# Side-chain chemistry of a minibinder against a Saccharopolyspora helix-turn-helix protein

A protein surface that mixes nonpolar, hydroxyl-bearing and charged side chains makes competing demands on a binder, which must cover the nonpolar groups while compensating any polar group that it deprives of water. The site examined here, on a helix-turn-helix protein from Saccharopolyspora, poses this problem to a helical minibinder of 66 residues.

Target sequence: MAHAGASDVTAAGDSDFVEYLERHLAERGWTVHDFCEHSGLKPSVVFRWRKGYRPDIGNARIMARALGVPLLEVLVKAGRLSPEEAGAEVRILPELDSVPTQVLLREISARVERLESAAPAEAGV

Starting binder sequence: SEERRRLIAKLEDTRREYGLVGEELFEELANSTAPEEREELKSLIRDAIRDYAEKTASIRRKLAAL

Here is the predicted structure of the unmutated complex.
């Protein structure tokens, strides 16, 4: 039986993302339980990621904060942002000498936030 | 017997993790009314049971080989 046709959902993103998560947990000596206690994410959310679900942007932000890693890195590993998109944002910062780095990062964050708002999370803060 | 102790801890961690996953998925199923969502939850539960059985069997085989 060939692999599933919806490759974006099930193929490269999910194995890279789970490996990325597992490496960061191993470096900290954390079990999945420890990660969930620290982050507030439910164990079933992590289980879903292992089954090929991609984290939504809100959960990616929570994970990035809990692990102390850049949100852009998590979004790339989760398949929510291409490496070119992430690299292009970093590369244009030097070419905009008069524009502070924070202005460009704010624009990226606002774009991510608009995407998250369109996917309606009336969940609490 | 450091290896044995590590494998037993891994077995216990696996049991704890999958117990929580199961409780959460069954709770979601109990509260779900949408047929499509219910079928997805049932599939996730079956996957969790299978993954648990495979992982624990693998750990038990390693323990038996010590």
């Amino acid at each position: 039986m060939a692999h599933a046709g919806a490759s974006d959902v099930t193929a490269a993103g999910d194995s890279d993302f789970v490996e990325y998560l597992e490496r960061h947990l191993a470096e900290r000596g954390w079990t999945v339980h420890d990660f969930c206690e620290h982050s507030g994410l439910k164990p079933s959310v992590v289980f879903r990621w292992r089954k090929g679900y991609r984290p939504d942007i809100g959960n990616a932000r929570i994970m990035a904060r809990a692990l102390g890693v850049p949100l852009l890195e998590v979004l790339v590993k989760a398949g929510r942002l291409s490496p070119e998109e992430a690299g292009a944002e970093v590369r244009i910062l030097p070419e905009l000498d008069s524009v502070p780095t924070q202005v460009l990062l704010r624009e990226i964050s606002a774009r991510v936030e608009r995407l998250e708002s369109a996917a309606p999370a009336e969940a609490g803060v | 017997s450091e290896e044995r102790r590590r494998l037993i801890a891994k077995l216990e961690d696996t049991r704890r993790e999958y117990g929580l996953v199961g409780e959460e998925l069954f709770e979601e199923l109990a509260n779900s009314t949408a047929p499509e969502e219910r079928e997805e939850l049932k599939s996730l539960i079956r996957d969790a049971i299978r993954d648990y059985a495979e992982k624990t069997a693998s750990i038990r085989r390693k323990l038996a080989a010590l």

All structures and binding outcomes are model predictions, and experiments might show otherwise. Each variant is built on the running best, initially the starting design, and compared with it. Target residues are always labelled as such; all others belong to the binder.

## 1. E24S+L41D

The predicted binding outcome for E24S+L41D, relative to the starting design, is a loss. The pair removes a carboxylate from helix 1 and puts one in place of a leucine in helix 2. Neither design can be placed reliably on the target, so contacts offer no explanation.

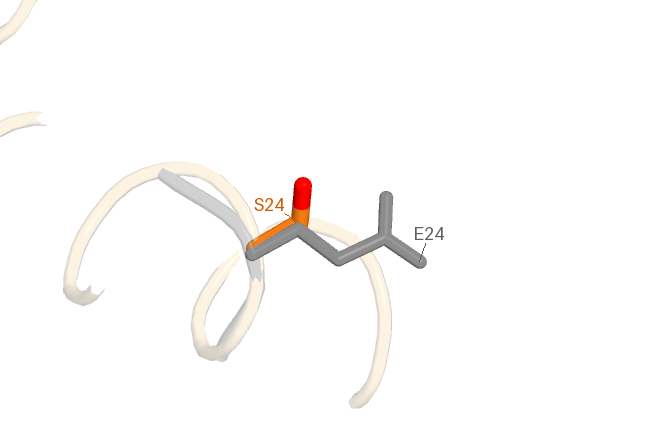
E24S, with the old binder laid onto the new pose and no target residue near enough to draw; close-ups show old side chains in gray, new ones in orange and target residues in blue. The close-ups each come from a single predicted structure, whose polar contacts are dashed; only those that persist from model to model count as bonds in the text.

## 2. D13S+E40Q

D13S+E40Q seems to diminish predicted affinity. An acidic residue in each helix becomes neutral while remaining polar. The binding mode is uncertain both before and after, which leaves the cause open, and the pair is dropped.

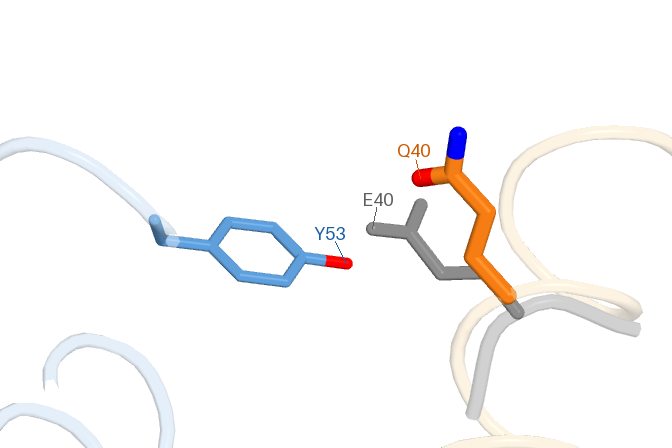
E40Q beside target Y53.

## 3. E17D+E40D

The computed effect of E17D+E40D on binding is detrimental. Both substitutions, one in each helix, keep the negative charge and shorten the side chain by a methylene group. There is again no dependable complex to interpret, and the starting design remains the running best.

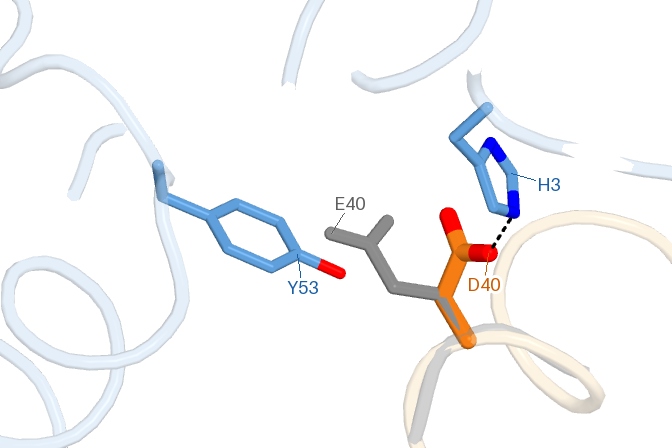
E40D with target H3 and Y53, the old binder superposed on the new pose.

## 4. E17F

Against the running best, E17F brings a large predicted gain in binding. The binder now adopts a well-defined pose, in which the new phenyl ring on helix 1 rests against target V32 and P43. A glutamate would be costly to bury against these nonpolar residues, whereas phenylalanine can shield them from water, and this probably anchors the complex. E17F is carried forward.

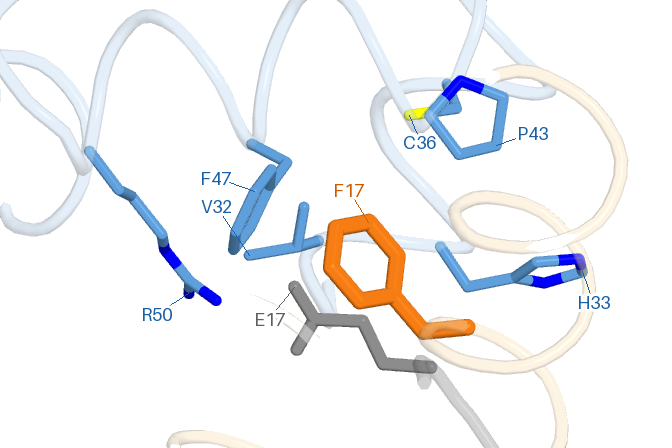
E17F among target V32, H33, C36, P43, F47 and R50.

## 5. D13F+E24Q

D13F+E24Q appears to reduce modelled affinity sharply. In the running best, these helix 1 residues both meet the target: D13 lies against target T31, and E24 contacts target S44, hydrogen-bonding to its backbone and side chain. The variant has no reliable pose. A neutral amide may accept those bonds less well than a carboxylate, or the ring may fit poorly at position 13, but the two effects cannot be separated.

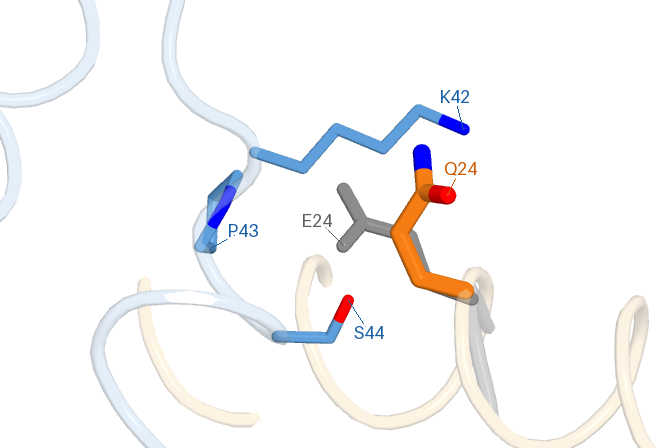
E24Q with target K42, P43 and S44, the variant superposed on the earlier pose.

## 6. D13E

The effect of D13E on binding is predicted to be unfavorable. Glutamate retains both the charge of aspartate and its contact with target T31, so the contacts do not account for the decline. The shorter side chain may simply position its carboxylate better, and D13 is retained.

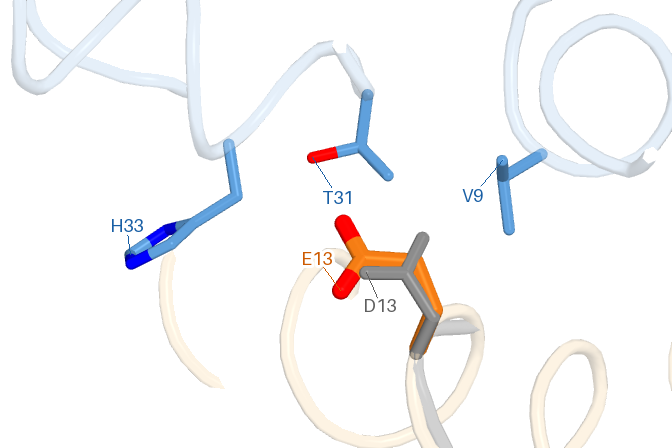
D13E with target V9, T31 and H33, the old binder laid onto the new pose.

## 7. L41D

For L41D, the computed outcome is a large loss of binding relative to the running best. L41, on helix 2, only grazes target R48, yet with aspartate the binder no longer docks convincingly. So marginal a contact hardly explains the result. Aspartate is a poor helix former, and the leucine may also support the binder's own fold; either cost could outweigh any attraction to the arginine.

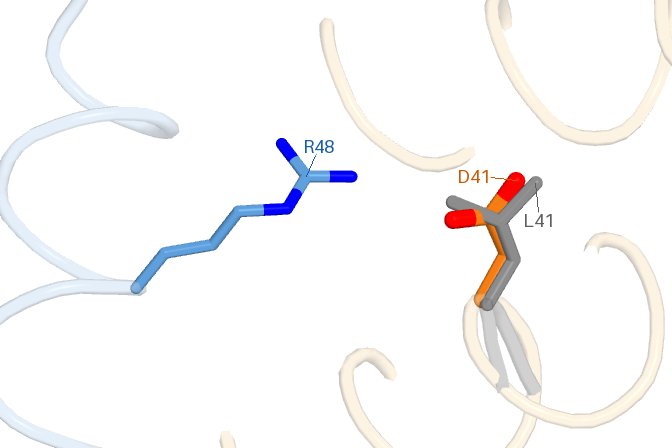
L41D near target R48, the variant placed in the earlier pose.

## 8. R16H+E24Q

R16H+E24Q seems to weaken predicted affinity greatly. Beforehand, R16 on helix 1 leans on target H33 and E24 hydrogen-bonds to target S44; afterwards, the binder's placement is uncertain. This second large loss involving E24Q casts suspicion on removal of the carboxylate, although the shorter, mostly neutral histidine could also contribute.

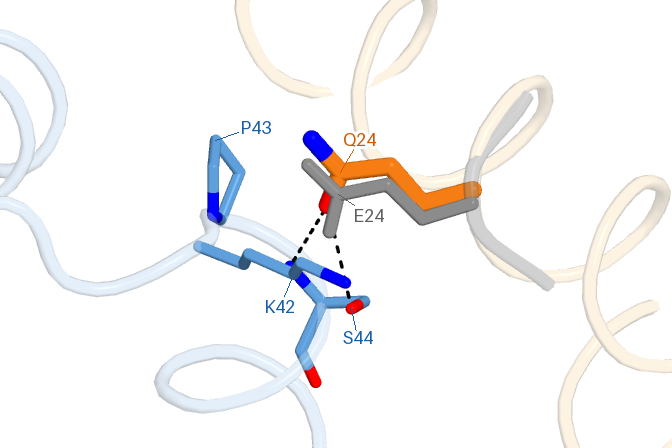
E24Q alongside target K42, P43 and S44.

## 9. A48I

The modelled effect of A48I on binding is strongly detrimental. The methyl group of A48, on helix 2, sits against target F47, and the defined pose disappears when isoleucine replaces it. Isoleucine branches at its β-carbon, placing bulk near the backbone, where there may be little room.

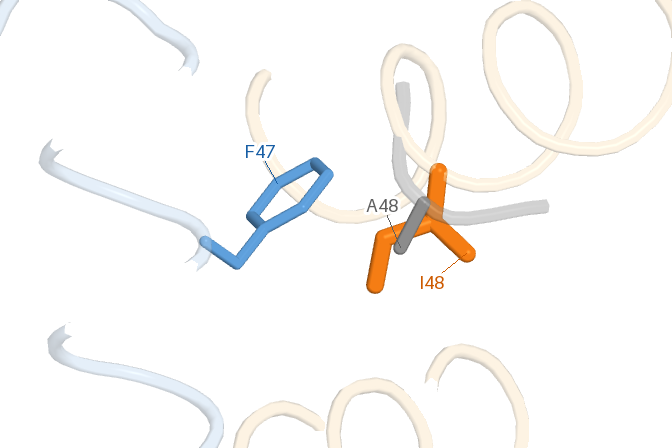
A48I next to target F47.

## 10. A48M

With the running best as the reference, A48M is a wash for predicted binding. Methionine contacts target F47 as alanine does. Size alone is therefore unlikely to explain the isoleucine result, since a flexible, unbranched chain can presumably bend away from an obstruction. With no clear advantage to methionine, A48 stays.

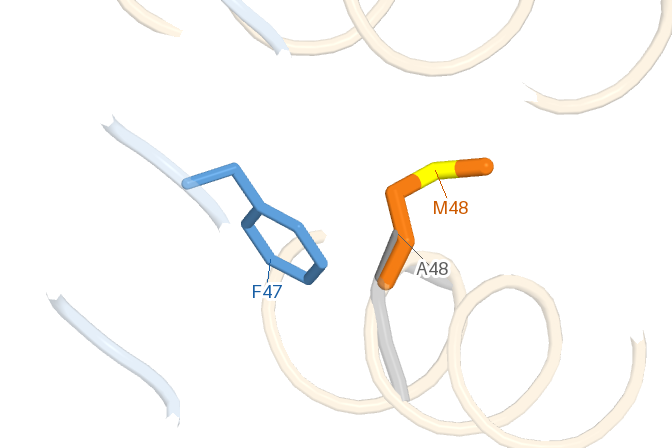
A48M and target F47, with the old binder overlaid on the new pose.

## 11. K55E

K55E seems to enhance computed affinity. K55, on helix 2, holds a positive charge close to that of target R50. The glutamate makes no persistent target contact in this variant, so relief of repulsion is the likeliest reason for the gain. K55E joins the running best.

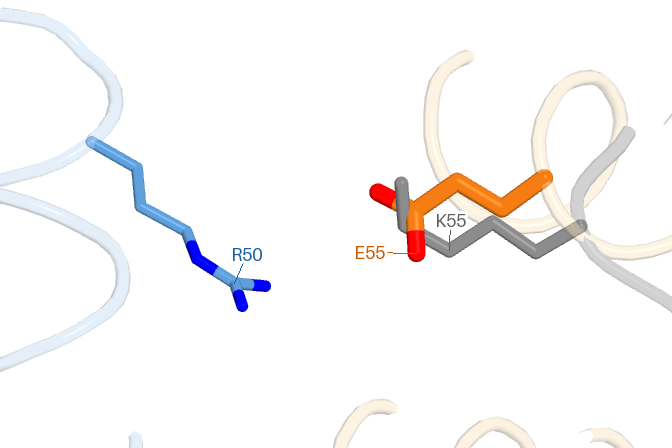
K55E shown with target R50.

## 12. R16K

The predicted effect of R16K on binding is favorable. Both side chains are cationic, and in this comparison each only brushes target H33. The differences lie elsewhere on helix 1: F17 reaches target H33, V21 meets target S44, and D13 comes near the like-charged target D34. A small adjustment of the helix may improve packing enough to offset that repulsion, though the local contact explains little. R16K is kept.

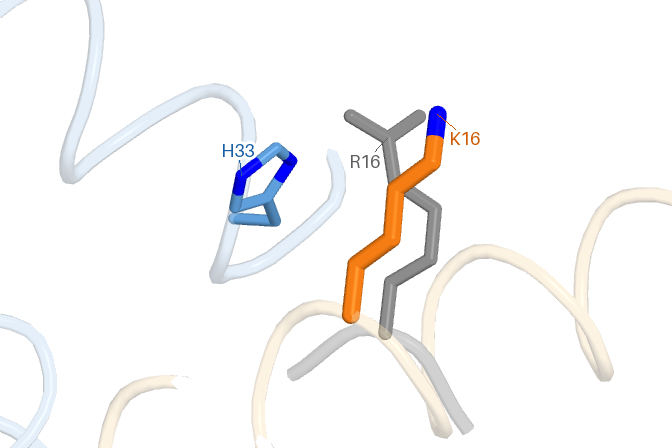
R16K beside target H33.

## 13. E36A+K42Q

The expected binding outcome for E36A+K42Q, compared with the running best, is a gain. Neither helix 2 position engages the target consistently, before or after, so the interface contacts give no reason for it. Alanine's high helix propensity or an altered surface charge distribution could act indirectly. Both substitutions are carried forward, with their separate contributions unknown.

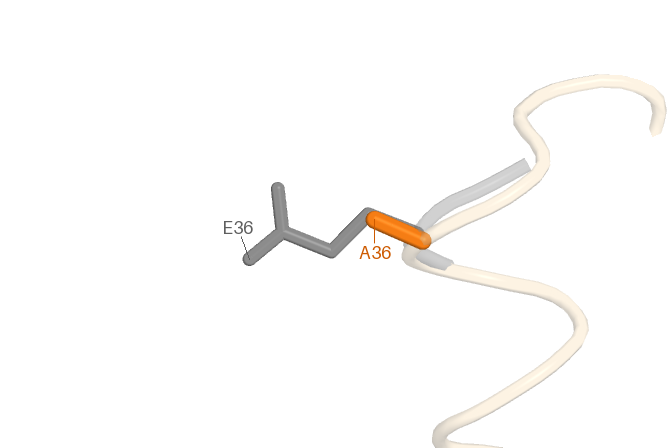
E36A, with no target residue close enough to be drawn.

## 14. D13A+E24Y

D13A+E24Y appears to lower predicted affinity severely. In the running best, D13 touches and hydrogen-bonds to target T31, despite the nearby target D34, while E24 maintains its bonds to target S44. The variant lacks a credible binding mode. Alanine has no side-chain acceptor and tyrosine is a bulky, neutral replacement for glutamate, so either substitution could disrupt the polar contacts.

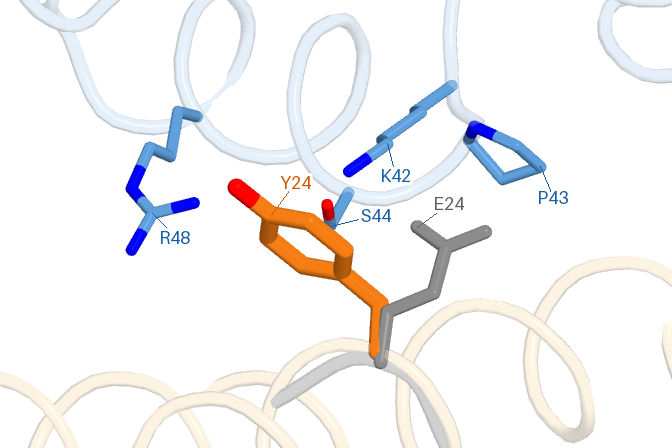
E24Y with target K42, P43, S44 and R48, the variant overlaid on the earlier pose.

## 15. F17E+E24H

The computed effect of F17E+E24H on binding is highly unfavorable. F17 covers target V32, P43 and F47, and E24 hydrogen-bonds to target S44; with both replaced, no trustworthy pose remains. Restoring the original glutamate plausibly undoes the benefit seen in variant 4, although the histidine may share responsibility.

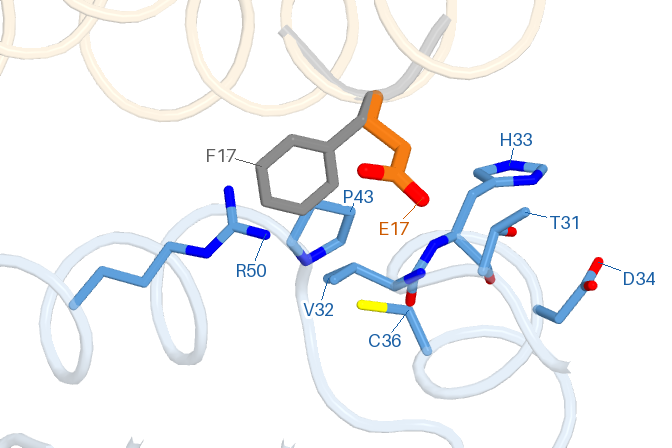
F17E amid target T31, V32, H33, D34, C36, P43 and R50, the variant placed in the earlier pose.

## 16. L20M+L25K

Set against the running best, L20M+L25K gives a large loss in modelled binding. On helix 1, L20 rests on target P43, and L25 on target S44 and F47, whereas the variant has no settled position. Bringing a lysine charge into this largely nonpolar contact seems the more disruptive change, but the conservative methionine substitution is not tested alone.

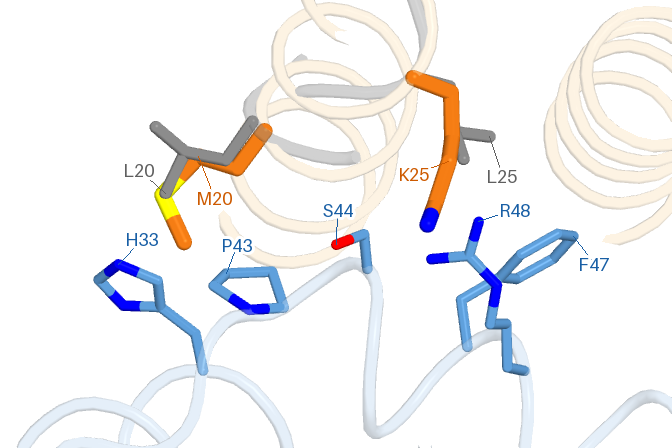
L20M+L25K with target H33, P43, S44, F47 and R48, the variant superposed on the earlier pose.

## 17. D13Y+A48I

D13Y+A48I seems to diminish expected affinity drastically. The pair replaces the aspartate that hydrogen-bonds to target T31 and the alanine that abuts target F47, and the complex becomes ill-defined. Because A48I is very damaging by itself in variant 9, this result says little about tyrosine at position 13.

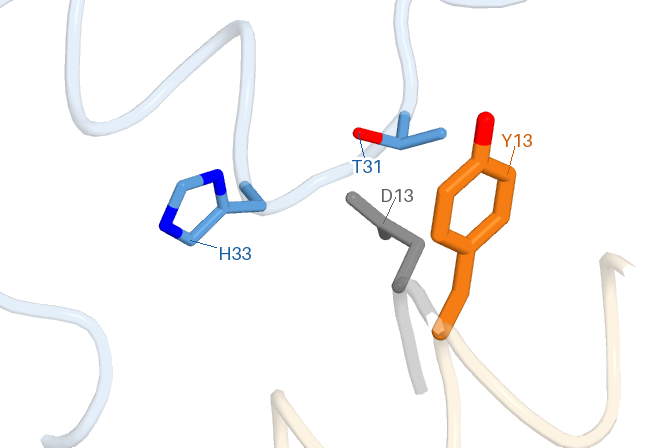
D13Y near target T31 and H33.

## 18. E2R+K10L

The effect of E2R+K10L on predicted binding is beneficial. Position 2 has no lasting target contact with either side chain. K10 likewise has none, but L10 settles against target T31; further along helix 1, K16 now lies against target H33 and F17 reaches target C36. Leucine may extend the nonpolar interface by meeting the threonine's methyl group, although an electrostatic contribution from E2R cannot be excluded. Both are retained.

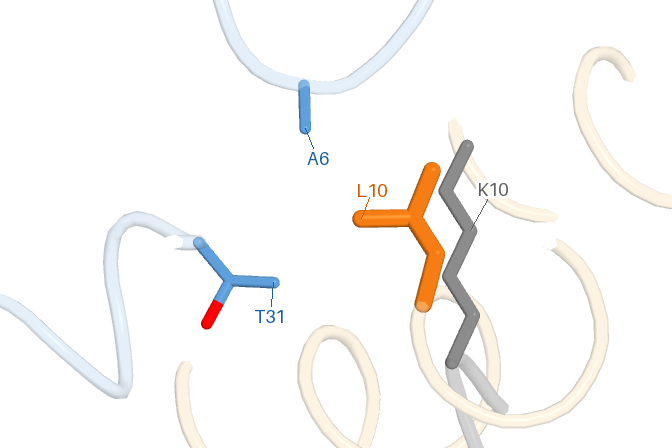
K10L with target A6 and T31.

## What the predictions favor at this site

The best design overall is variant 18, which carries E2R+K10L+R16K+F17 in place of E17, together with E36A+K42Q+K55E, and is predicted to bind far better than the starting design.

Final binder sequence: SRERRRLIALLEDTRKFYGLVGEELFEELANSTAPAEREELQSLIRDAIRDYAEETASIRRKLAAL

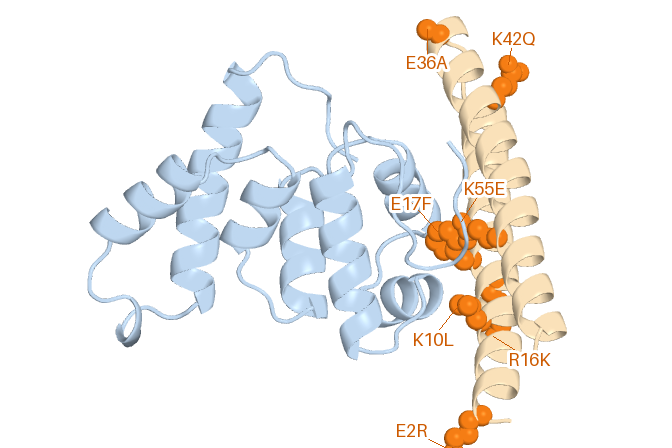
The whole final complex, with the target in pale blue, the binder in pale orange and side chains that differ from the start as orange spheres.

The predictions favor a nonpolar core built around phenylalanine at position 17, which covers target V32, C36, P43 and F47. L20 and V21 also meet target P43, while Y18, V21, L25 and A48 surround target F47. L10 extends this surface to target T31, and L44 lies against target R48, K51 and Y53. Of these positions, only 17 and 48 are tested singly, and the latter accepts alanine or flexible methionine.

Around the core, the modelled interface relies on carboxylates. D13 hydrogen-bonds to target T31, E24 to target S44 and E40 to target Y53. In the final complex, E28, D51 and E55 form salt bridges with target R48, K51 and R50, respectively. Lysine is preferred to arginine at position 16, beside target H33. Some like-charge pairs persist, with D13 near target D34 and binder R50 near target K51.

The predictions disfavor an acidic residue at position 17, β-branched isoleucine at 48, aspartate in place of L41, lysine at 55 and the longer glutamate at 13. On the less direct evidence of paired substitutions, they also favor preserving glutamate at 24 and keeping charge away from position 25.